The target is a DUF1433 domain-containing protein from Bacillus, possibly a single domain of it, with the sequence: MILAIIMGGYLVNNDNEKTIQEEEIKKKAEEYTVKYLKEKHNLDVTITGSRFAPANFQTVFVSGYVTNDKNKTFSVDVEYANNYHISSISSSWDISDNK

The starting design is a helical minibinder of 94 residues: SDLAEMGIDINAPLPVLIDQLQRAIKRHLDRLRNAPDAGSSKSQHLIKNGKKSQKIVKQLRKQLKTASAEEQAKIREQLVEHADFLAQAQEEMN

In silico complex, binder last:
Amino acid sequence: MILAIIMGGYLVNNDNEKTIQEEEIKKKAEEYTVKYLKEKHNLDVTITGSRFAPANFQTVFVSGYVTNDKNKTFSVDVEYANNYHISSISSSWDISDNK
Amino acid sequence: SDLAEMGIDINAPLPVLIDQLQRAIKRHLDRLRNAPDAGSSKSQHLIKNGKKSQKIVKQLRKQLKTASAEEQAKIREQLVEHADFLAQAQEEMN
């Protein structure tokens, strides 16, 4: 009885815990993106959203633009299972021009 | 809806669904590589992720050969994720 109730309660709450974990991963991926673009490219950015890639990628795509320059848009691939390593950047401008 | 336009039926038998998805990904990559803007940052990003999806779908075909019913259900879920991802990628091209 008690084990069945605990197992049932655990199973019912599992979807809520997964959703919370996924939102925490997306939020952390966004934080890493802001820090990376500031530290590596001296850019202040506004995040517009994030979404999971297919599960096998273990990746969140983070989108945004340079603050006060909405024409400079980007998308960053954040590998959340690899210490939030940023593996790829897609940008509407030459992001490497400060090197 | 958008999947049907790409020739993908998510309710097809798994070998058929895999074939449909592999053909759709190949067409997507061919379009990107042959487009005038193939060298752009956006196109290279789409190509990179399309190739990752292509590799995974190939691995799922191998897993299917020995998959239990439970594993087959999981394979279908993953195939649907990749089909939706492809549909999103094609919207980004336009």
């Amino acid at each position: 009885m008690i084990l069945a109730i605990i197992m049932g309660g655990y199973l019912v709450n599992n979807d809520n815990e997964k959703t919370i974990q996924e939102e925490e991963i997306k939020k952390k991926a966004e934080e890493y993106t802001v820090k990376y673009l500031k530290e590596k490219h001296n850019l202040d950015v506004t995040i517009t959203g994030s979404r999971f890639a297919p599960a096998n990628f273990q990746t969140v795509f983070v989108s945004g633009y340079v603050t006060n320059d909405k024409n400079k848009t980007f998308s960053v691939d954040v590998e959340y299972a690899n210490n939030y390593h940023i593996s790829s950047i897609s940008s509407s401008w030459d992001i490497s021009d400060n090197k | 809806s958008d999947l049907a336009e790409m020739g993908i039926d998510i309710n097809a038998p798994l070998p058929v669904l895999i074939d449909q998805l592999q053909r759709a990904i190949k067409r997507h990559l061919d379009r990107l590589r042959n487009a005038p803007d193939a060298g752009s940052s956006k196109s290279q990003h789409l190509i990179k992720n399309g190739k990752k999806s292509q590799k995974i779908v190939k691995q799922l075909r191998k897993q299917l050969k020995t998959a239990s019913a439970e594993e087959q259900a999981k394979i279908r879920e993953q195939l649907v994720e990749h089909a939706d991802f492809l549909a999103q990628a094609q919207e980004e091209m336009n």

The site on the target has two parts. One is a strand surface that includes F61, D77 and S87 to S91. The other comprises the loop residue P54 and the helical residues A55, N56 and F57. Initially, the binder's third helix, from S41 to I56, reaches across the strands to target F57, while Q78, E81, H82 and F85 of its fourth helix gather around target P54. All structures and binding outcomes described here come from computation, and none has been measured. Each design is built from the best one so far, the incumbent, and is compared with it. Substitutions always refer to the binder.

Swapping in K48L/H82L is predicted to leave an equally good binder, and the starting design remains the incumbent. In the third helix, K48 rests on target S88, which leucine only grazes. In the fourth, L82 keeps the histidine's contact with target P54 but not with F57. Binder H45 also stops packing on target D77, while binder K52 gains a salt bridge to target E79, so losses and gains may offset one another.

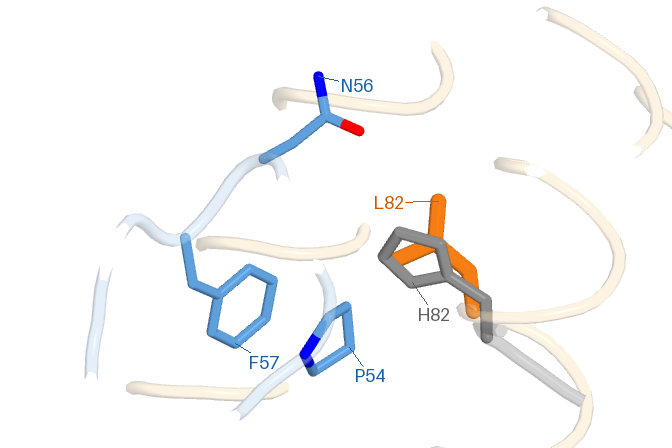
H82L beside target P54, N56 and F57, with the old side chain in gray, the new one in orange and target residues in blue. The close-ups each come from a single predicted structure, whose polar contacts are dashed; the text goes by what most predictions agree on, which may be fewer bonds.

The predicted effect of H45R/E81Q on binding is an improvement, and both substitutions are carried forward. H45 hydrogen-bonds to target D77 and packs on D77 and S90. Arginine, longer and reliably positive, forms a salt bridge with that aspartate and extends the packing to target S88. Q81 behaves as the glutamate did, lying on target P54 and hydrogen-bonding to the backbone of A55. Binder S53 also comes to rest on target F57. The new charge pair is the likeliest source of the gain, although the substitutions arrive together.

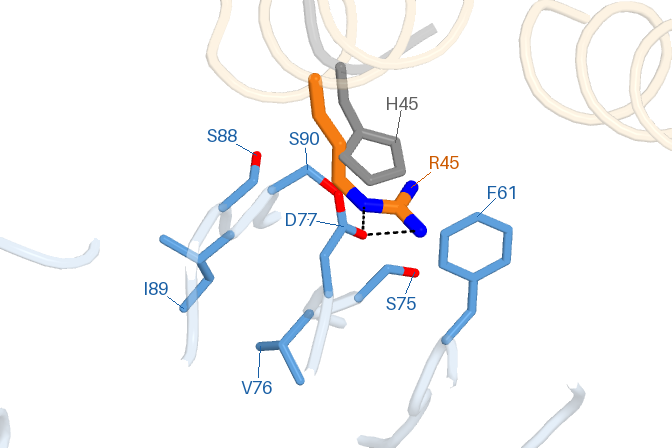
H45R with target D77, S88, S90 and neighbouring residues.

The S53A/Q54E design is modelled as neither stronger nor weaker than the incumbent, and is set aside. Both positions lie in the third helix. Alanine only brushes target F57, on which the serine packed, and position 54 has no lasting contact in either form. Binder H82 loses F57 as well, while binder K52 pairs with target E79. These shifts appear to cost little overall.

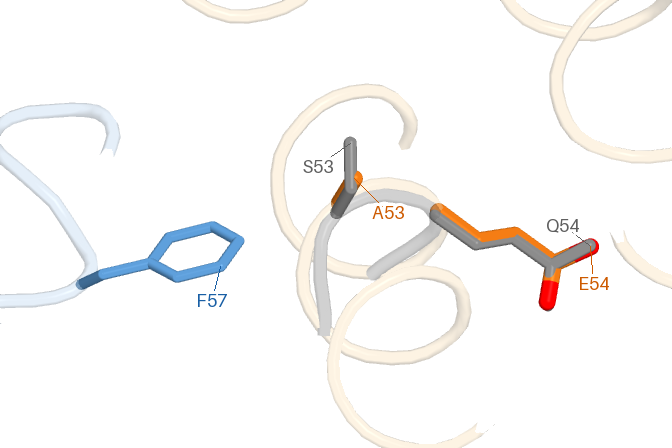
S53A/Q54E with target F57.

Swapping in A69P/H82N is expected to weaken binding. In the incumbent, H82 packs on target P54 and F57 and hydrogen-bonds to N56, whereas the smaller asparagine retains only P54. Position 69 makes no sustained contact with the target, but proline could alter the fourth helix, so the loss cannot be assigned to either substitution alone.

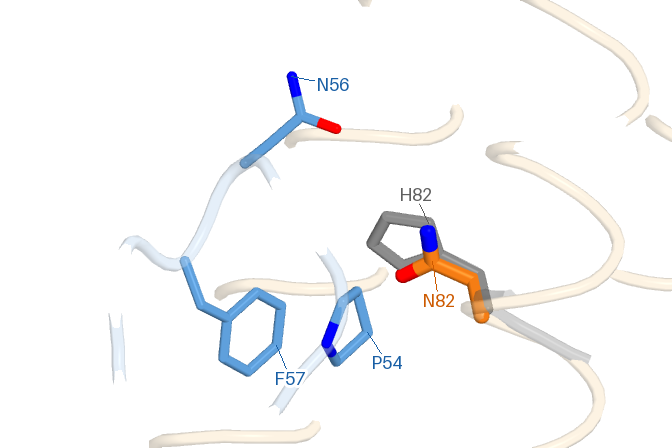
H82N with target P54, N56 and F57.

The computed effect of S41V/K42Q, in the third helix, is a large reduction in binding. S41 packs on target S90 and hydrogen-bonds to the backbone of S91. Valine preserves the packing but has no hydroxyl with which to make the bond. Position 42 barely reaches target S90 as either lysine or glutamine. The missing hydrogen bond is a plausible cause, though the removal of a positive charge may contribute.

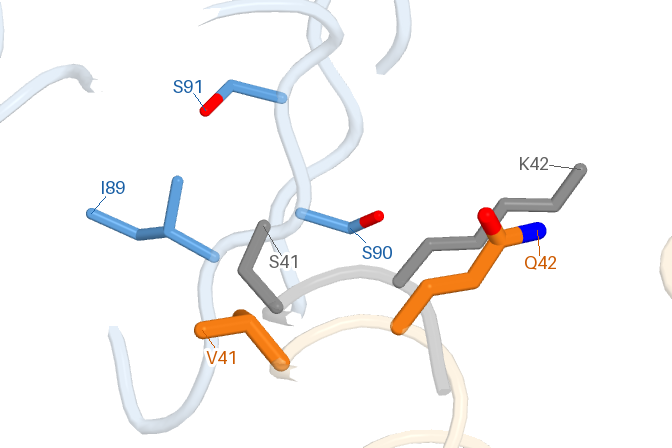
S41V/K42Q with target I89, S90 and S91.

The H82N/Q90R design is predicted to be a weaker binder than the incumbent. Asparagine again keeps target P54 while giving up F57 and the hydrogen bond to N56, and binder position 90, in the fourth helix, stays clear of the target. A similar loss with a different partner substitution points toward H82N. Since leucine also lacks the F57 contact and was tolerated in the starting background, the relevant property may be enough bulk or nonpolar surface against P54.

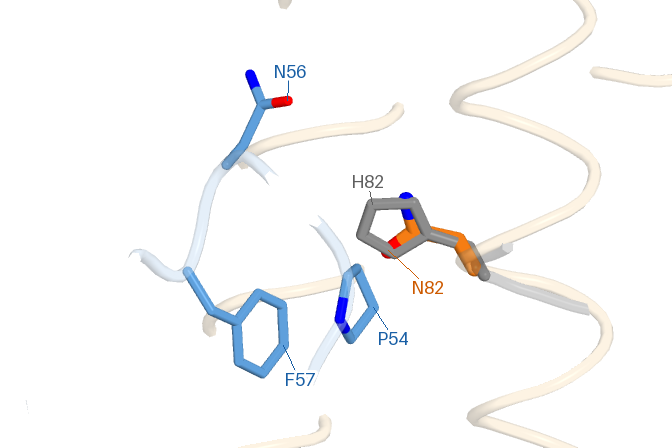
H82N alongside target P54, N56 and F57.

Swapping in I56A/Q81L leaves a much weaker binder in the model. I56, in the third helix, covers target N56 and F57, but alanine reaches only N56. L81 still lies on target P54, yet cannot hydrogen-bond to the backbone of A55. Binder Q78 takes over that backbone bond at the expense of its own to target N56, and binder H82 comes away from F57. Less cover for the aromatic ring and rearranged polar contacts could both contribute.

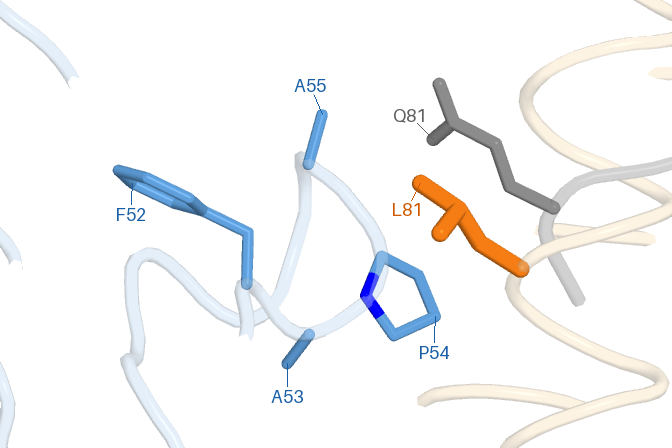
Q81L with target F52, A53, P54 and A55.

The effect of R45E/S53D on predicted binding is a large reduction, and the binder can no longer be placed on the target with confidence. There are therefore no new contacts to inspect. In the incumbent's geometry, glutamate would replace the salt bridge to target D77 with a pair of like charges, and aspartate would bring a charge against the ring of target F57. Either could plausibly disrupt the interface.

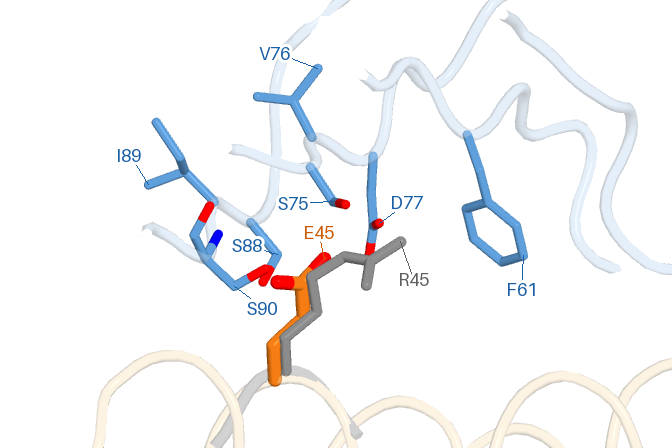
R45E laid onto the earlier design's pose, with target D77, S88, S90 and their neighbours.

The S41D/Q78N design is computed to bind more weakly than the incumbent. Despite being shorter, N78 keeps the glutamine's hydrogen bond to target N56. D41 packs on target S90 but, like valine, lacks the bond to the backbone of S91. Because a polar replacement also loses it, the size and hydroxyl geometry of serine seem to matter more than polarity alone.

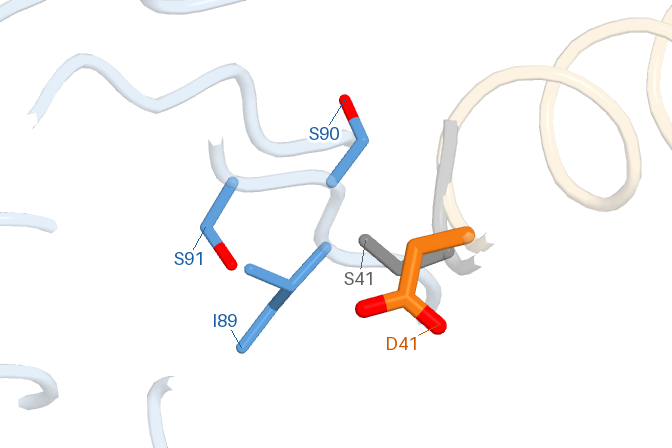
S41D with target I89, S90 and S91.

Swapping in K48N/Q81H is predicted to weaken binding greatly, and yields no reliable model of the complex. In the incumbent, K48 forms a salt bridge with target D77, which a short, neutral asparagine cannot do. Histidine may also be too rigid to reproduce the bond from Q81 to the target's A55 backbone. As K48L was tolerated earlier, in a different background, loss of the lysine's charge is an uncertain explanation.

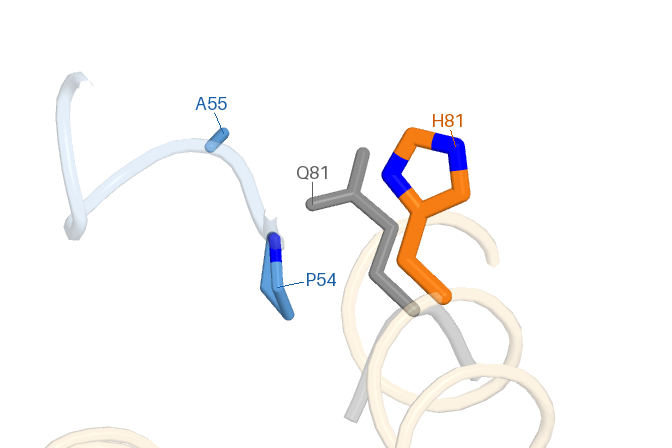
Q81H with target P54 and A55.

The modelled effect of K52Y/H82T is a large loss of binding, with the binder's position left uncertain. Both original residues pack on target F57, and H82 also engages P54 and N56. Tyrosine may fit poorly where the flexible lysine chain lay, and the short, branched threonine would probably cover less than histidine does. Their separate contributions are unknown.

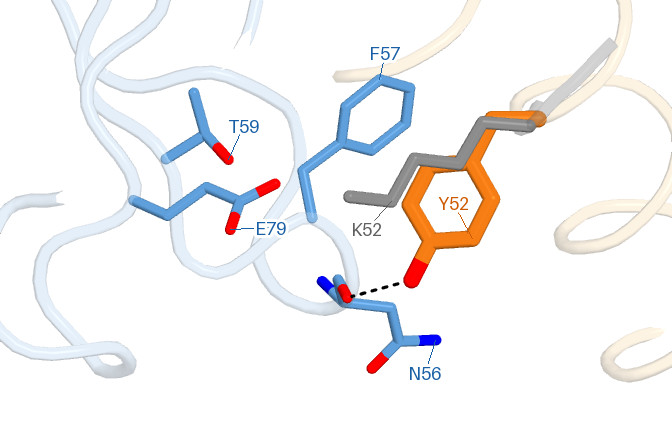
K52Y with target N56, F57, T59 and E79.

The H28F/G50L design is predicted to be the stronger binder, and it becomes the incumbent. Neither position 28, in the second helix, nor position 50, in the third, touches the target steadily before or after substitution, and binder F85 even loses its packing on target F57. The contacts thus do not explain the gain. Leucine favors a helix more than glycine does, and both new residues are hydrophobic, so better packing within the binder is one possibility.

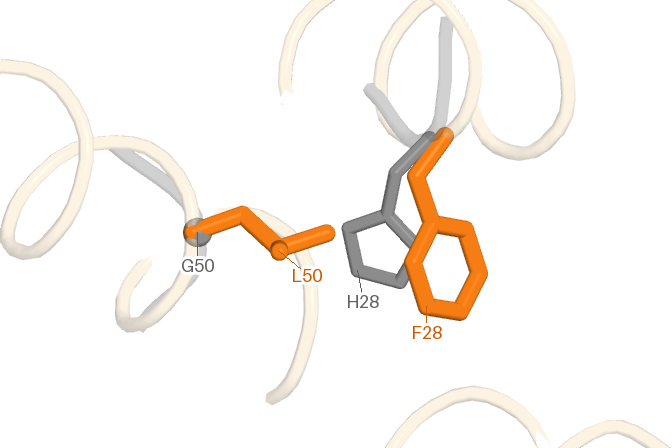
H28F/G50L, with no target residue near enough to be drawn.

Swapping in R45Y/F85Q is expected to leave a far weaker binder, for which no dependable placement emerges. Tyrosine cannot form the arginine's salt bridge with target D77, and glutamine removes the aromatic ring that packs on target P54 and F61 from the fourth helix. The design plausibly weakens both parts of the interface at once.

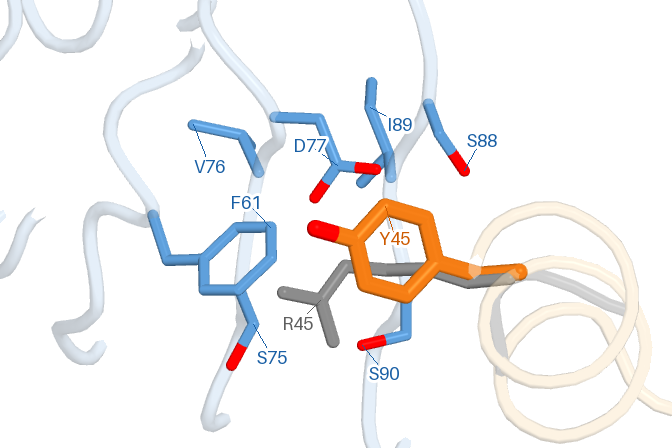
R45Y superimposed on the earlier design's pose, with target D77, S88, S90 and adjacent residues.

The predicted effect of K48E/K52A is a large reduction in binding, and the arrangement of the complex is unresolved. In the present incumbent, K48 hydrogen-bonds to target S87 and K52 lies on target F57. Alanine would remove most of that packing surface, while glutamate would put negative charge near target D77 and E79. Exchanging two lysines in this way probably makes the third helix a poor electrostatic match for the site.

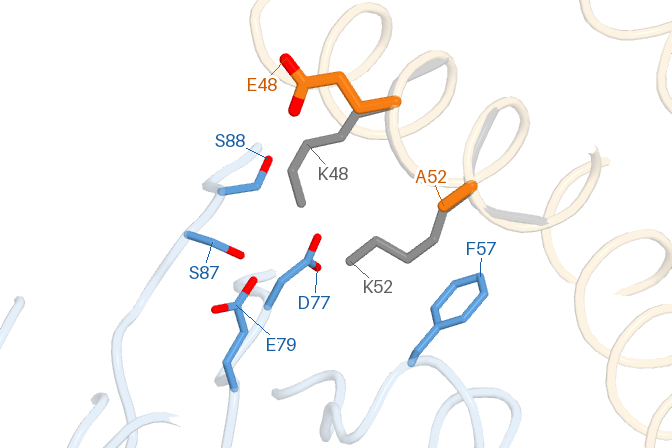
K48E/K52A laid onto the earlier design's pose, with target F57, D77, E79, S87 and S88.

The S41R/S53A design is modelled as weaker than the incumbent. Arginine gives up the serine's bond to the backbone of target S91 and merely skims I89, S90 and I95, while A53 again has little contact with target F57. Binder R45 loses its packing on target S90, and binder K52 gains the salt bridge to target E79. S53A was tolerated before, which makes position 41 the likelier cause.

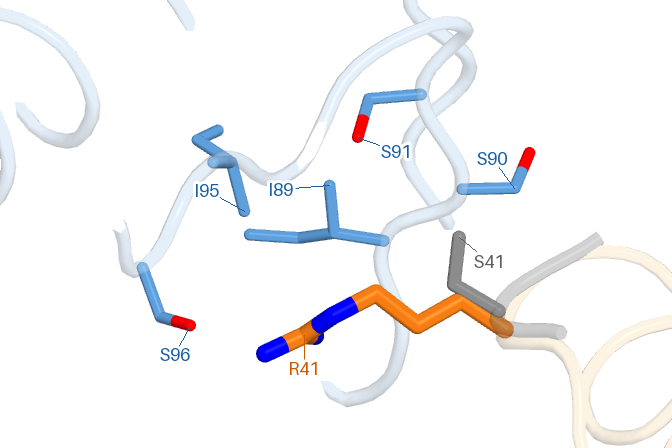
S41R with target I89, S90, S91, I95 and S96.

Swapping in K48F/K52D is computed to weaken binding severely, again without a trustworthy bound structure. Phenylalanine cannot hydrogen-bond to target S87 as K48 does. Aspartate would replace the long chain lying on target F57 with a short acid close to E79. As with K48E/K52A, both lysines are gone and a carboxylate is added, consistent with repulsion from the target's acidic residues.

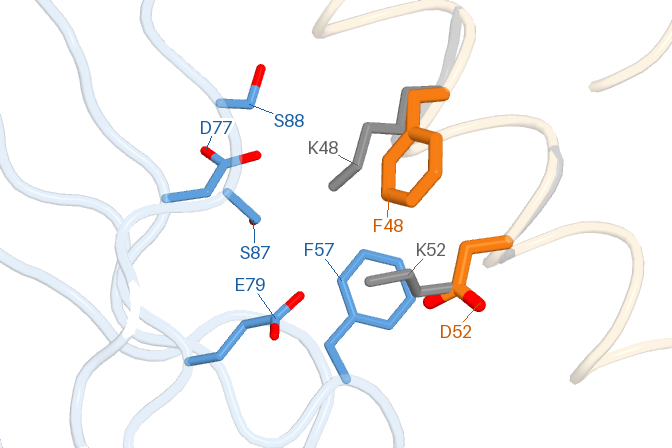
K48F/K52D placed on the earlier design's pose, with target F57, D77, E79, S87 and S88.

The effect of Q54E/A73K on predicted binding is neutral, and the incumbent stands. Neither position, in the third and fourth helices respectively, has a persistent target contact in either form. Binder K52 pairs with target E79 and binder F85 regains target F57, without evident benefit. Added charge appears acceptable at these positions away from the interface.

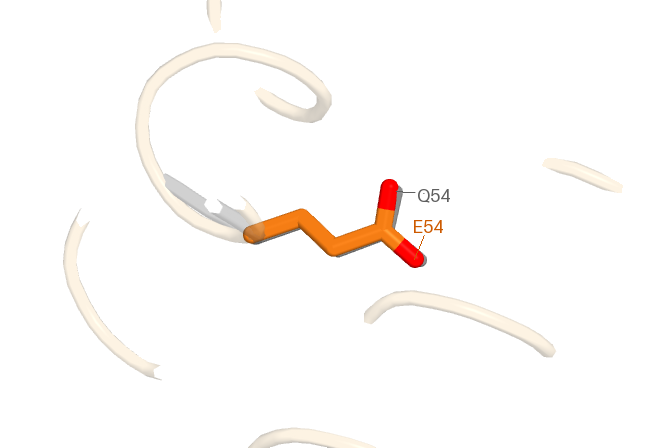
Q54E, with no target residue close enough to be shown.

The D19S/Q81E design is predicted to be neither stronger nor weaker than the incumbent, and is not retained. Position 19, in the second helix, does not engage the target. Restoring glutamate at 81 preserves the packing on target P54 and the bond to the A55 backbone, and binder F85 again reaches target F57. The apparent equivalence of glutamate and glutamine supports the inference that H45R supplied the earlier gain.

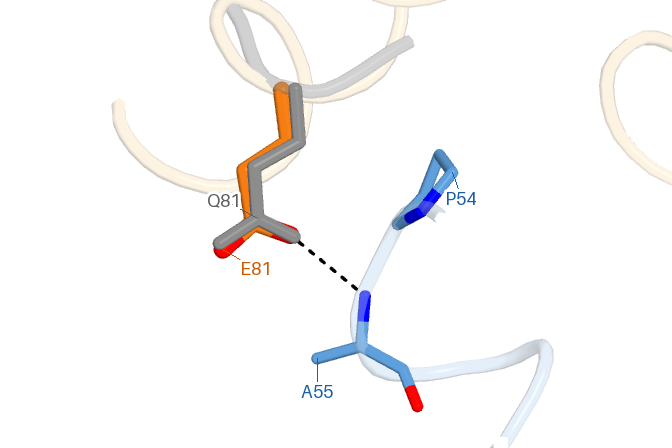
Q81E with target P54 and A55.

The best design overall carries H28F/H45R/G50L/E81Q. It is predicted to bind better than the starting design, through a confidently modelled interface, and its sequence is: SDLAEMGIDINAPLPVLIDQLQRAIKRFLDRLRNAPDAGSSKSQRLIKNLKKSQKIVKQLRKQLKTASAEEQAKIREQLVQHADFLAQAQEEMN

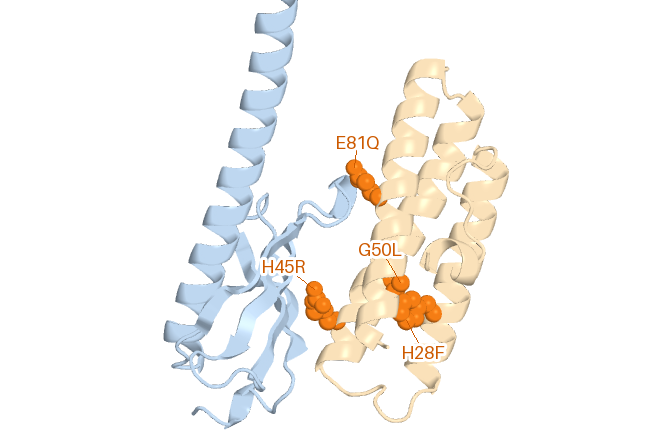
The final complex, with the target in pale blue, the binder in pale orange and the side chains that differ from the start as orange spheres.

On the target's strand surface, the predictions favor a binder with arginine at 45 to pair with target D77, and serine at 41 to hydrogen-bond to the S91 backbone. Lysines at binder positions 48 and 52 suit this acidic neighbourhood, with K48 bonding to target S87 and K52 lying on target F57, although one design tolerates leucine at 48. Binder N49, which is never varied, hydrogen-bonds to target D77 and packs on F57 and F61.

Around target P54 and F57, the predictions favor substantial packing side chains: isoleucine at binder position 56, histidine or perhaps leucine at 82, and phenylalanine at 85, with a small residue at 53. Polar contacts border this patch, from binder Q78 to target N56, from glutamine or glutamate at 81 to the target's A55 backbone, and from the untested binder Q88 to target R51. Away from the interface, F28 and L50 are favored as a pair.

Because every design changes two positions, the cautions attached to individual residues remain inferences. The predictions argue against acidic residues at binder positions 45, 48 and 52, against replacing S41, against short side chains at 56 and 82, and against losing the hydrogen bond at 81 or the aromatic ring at 85.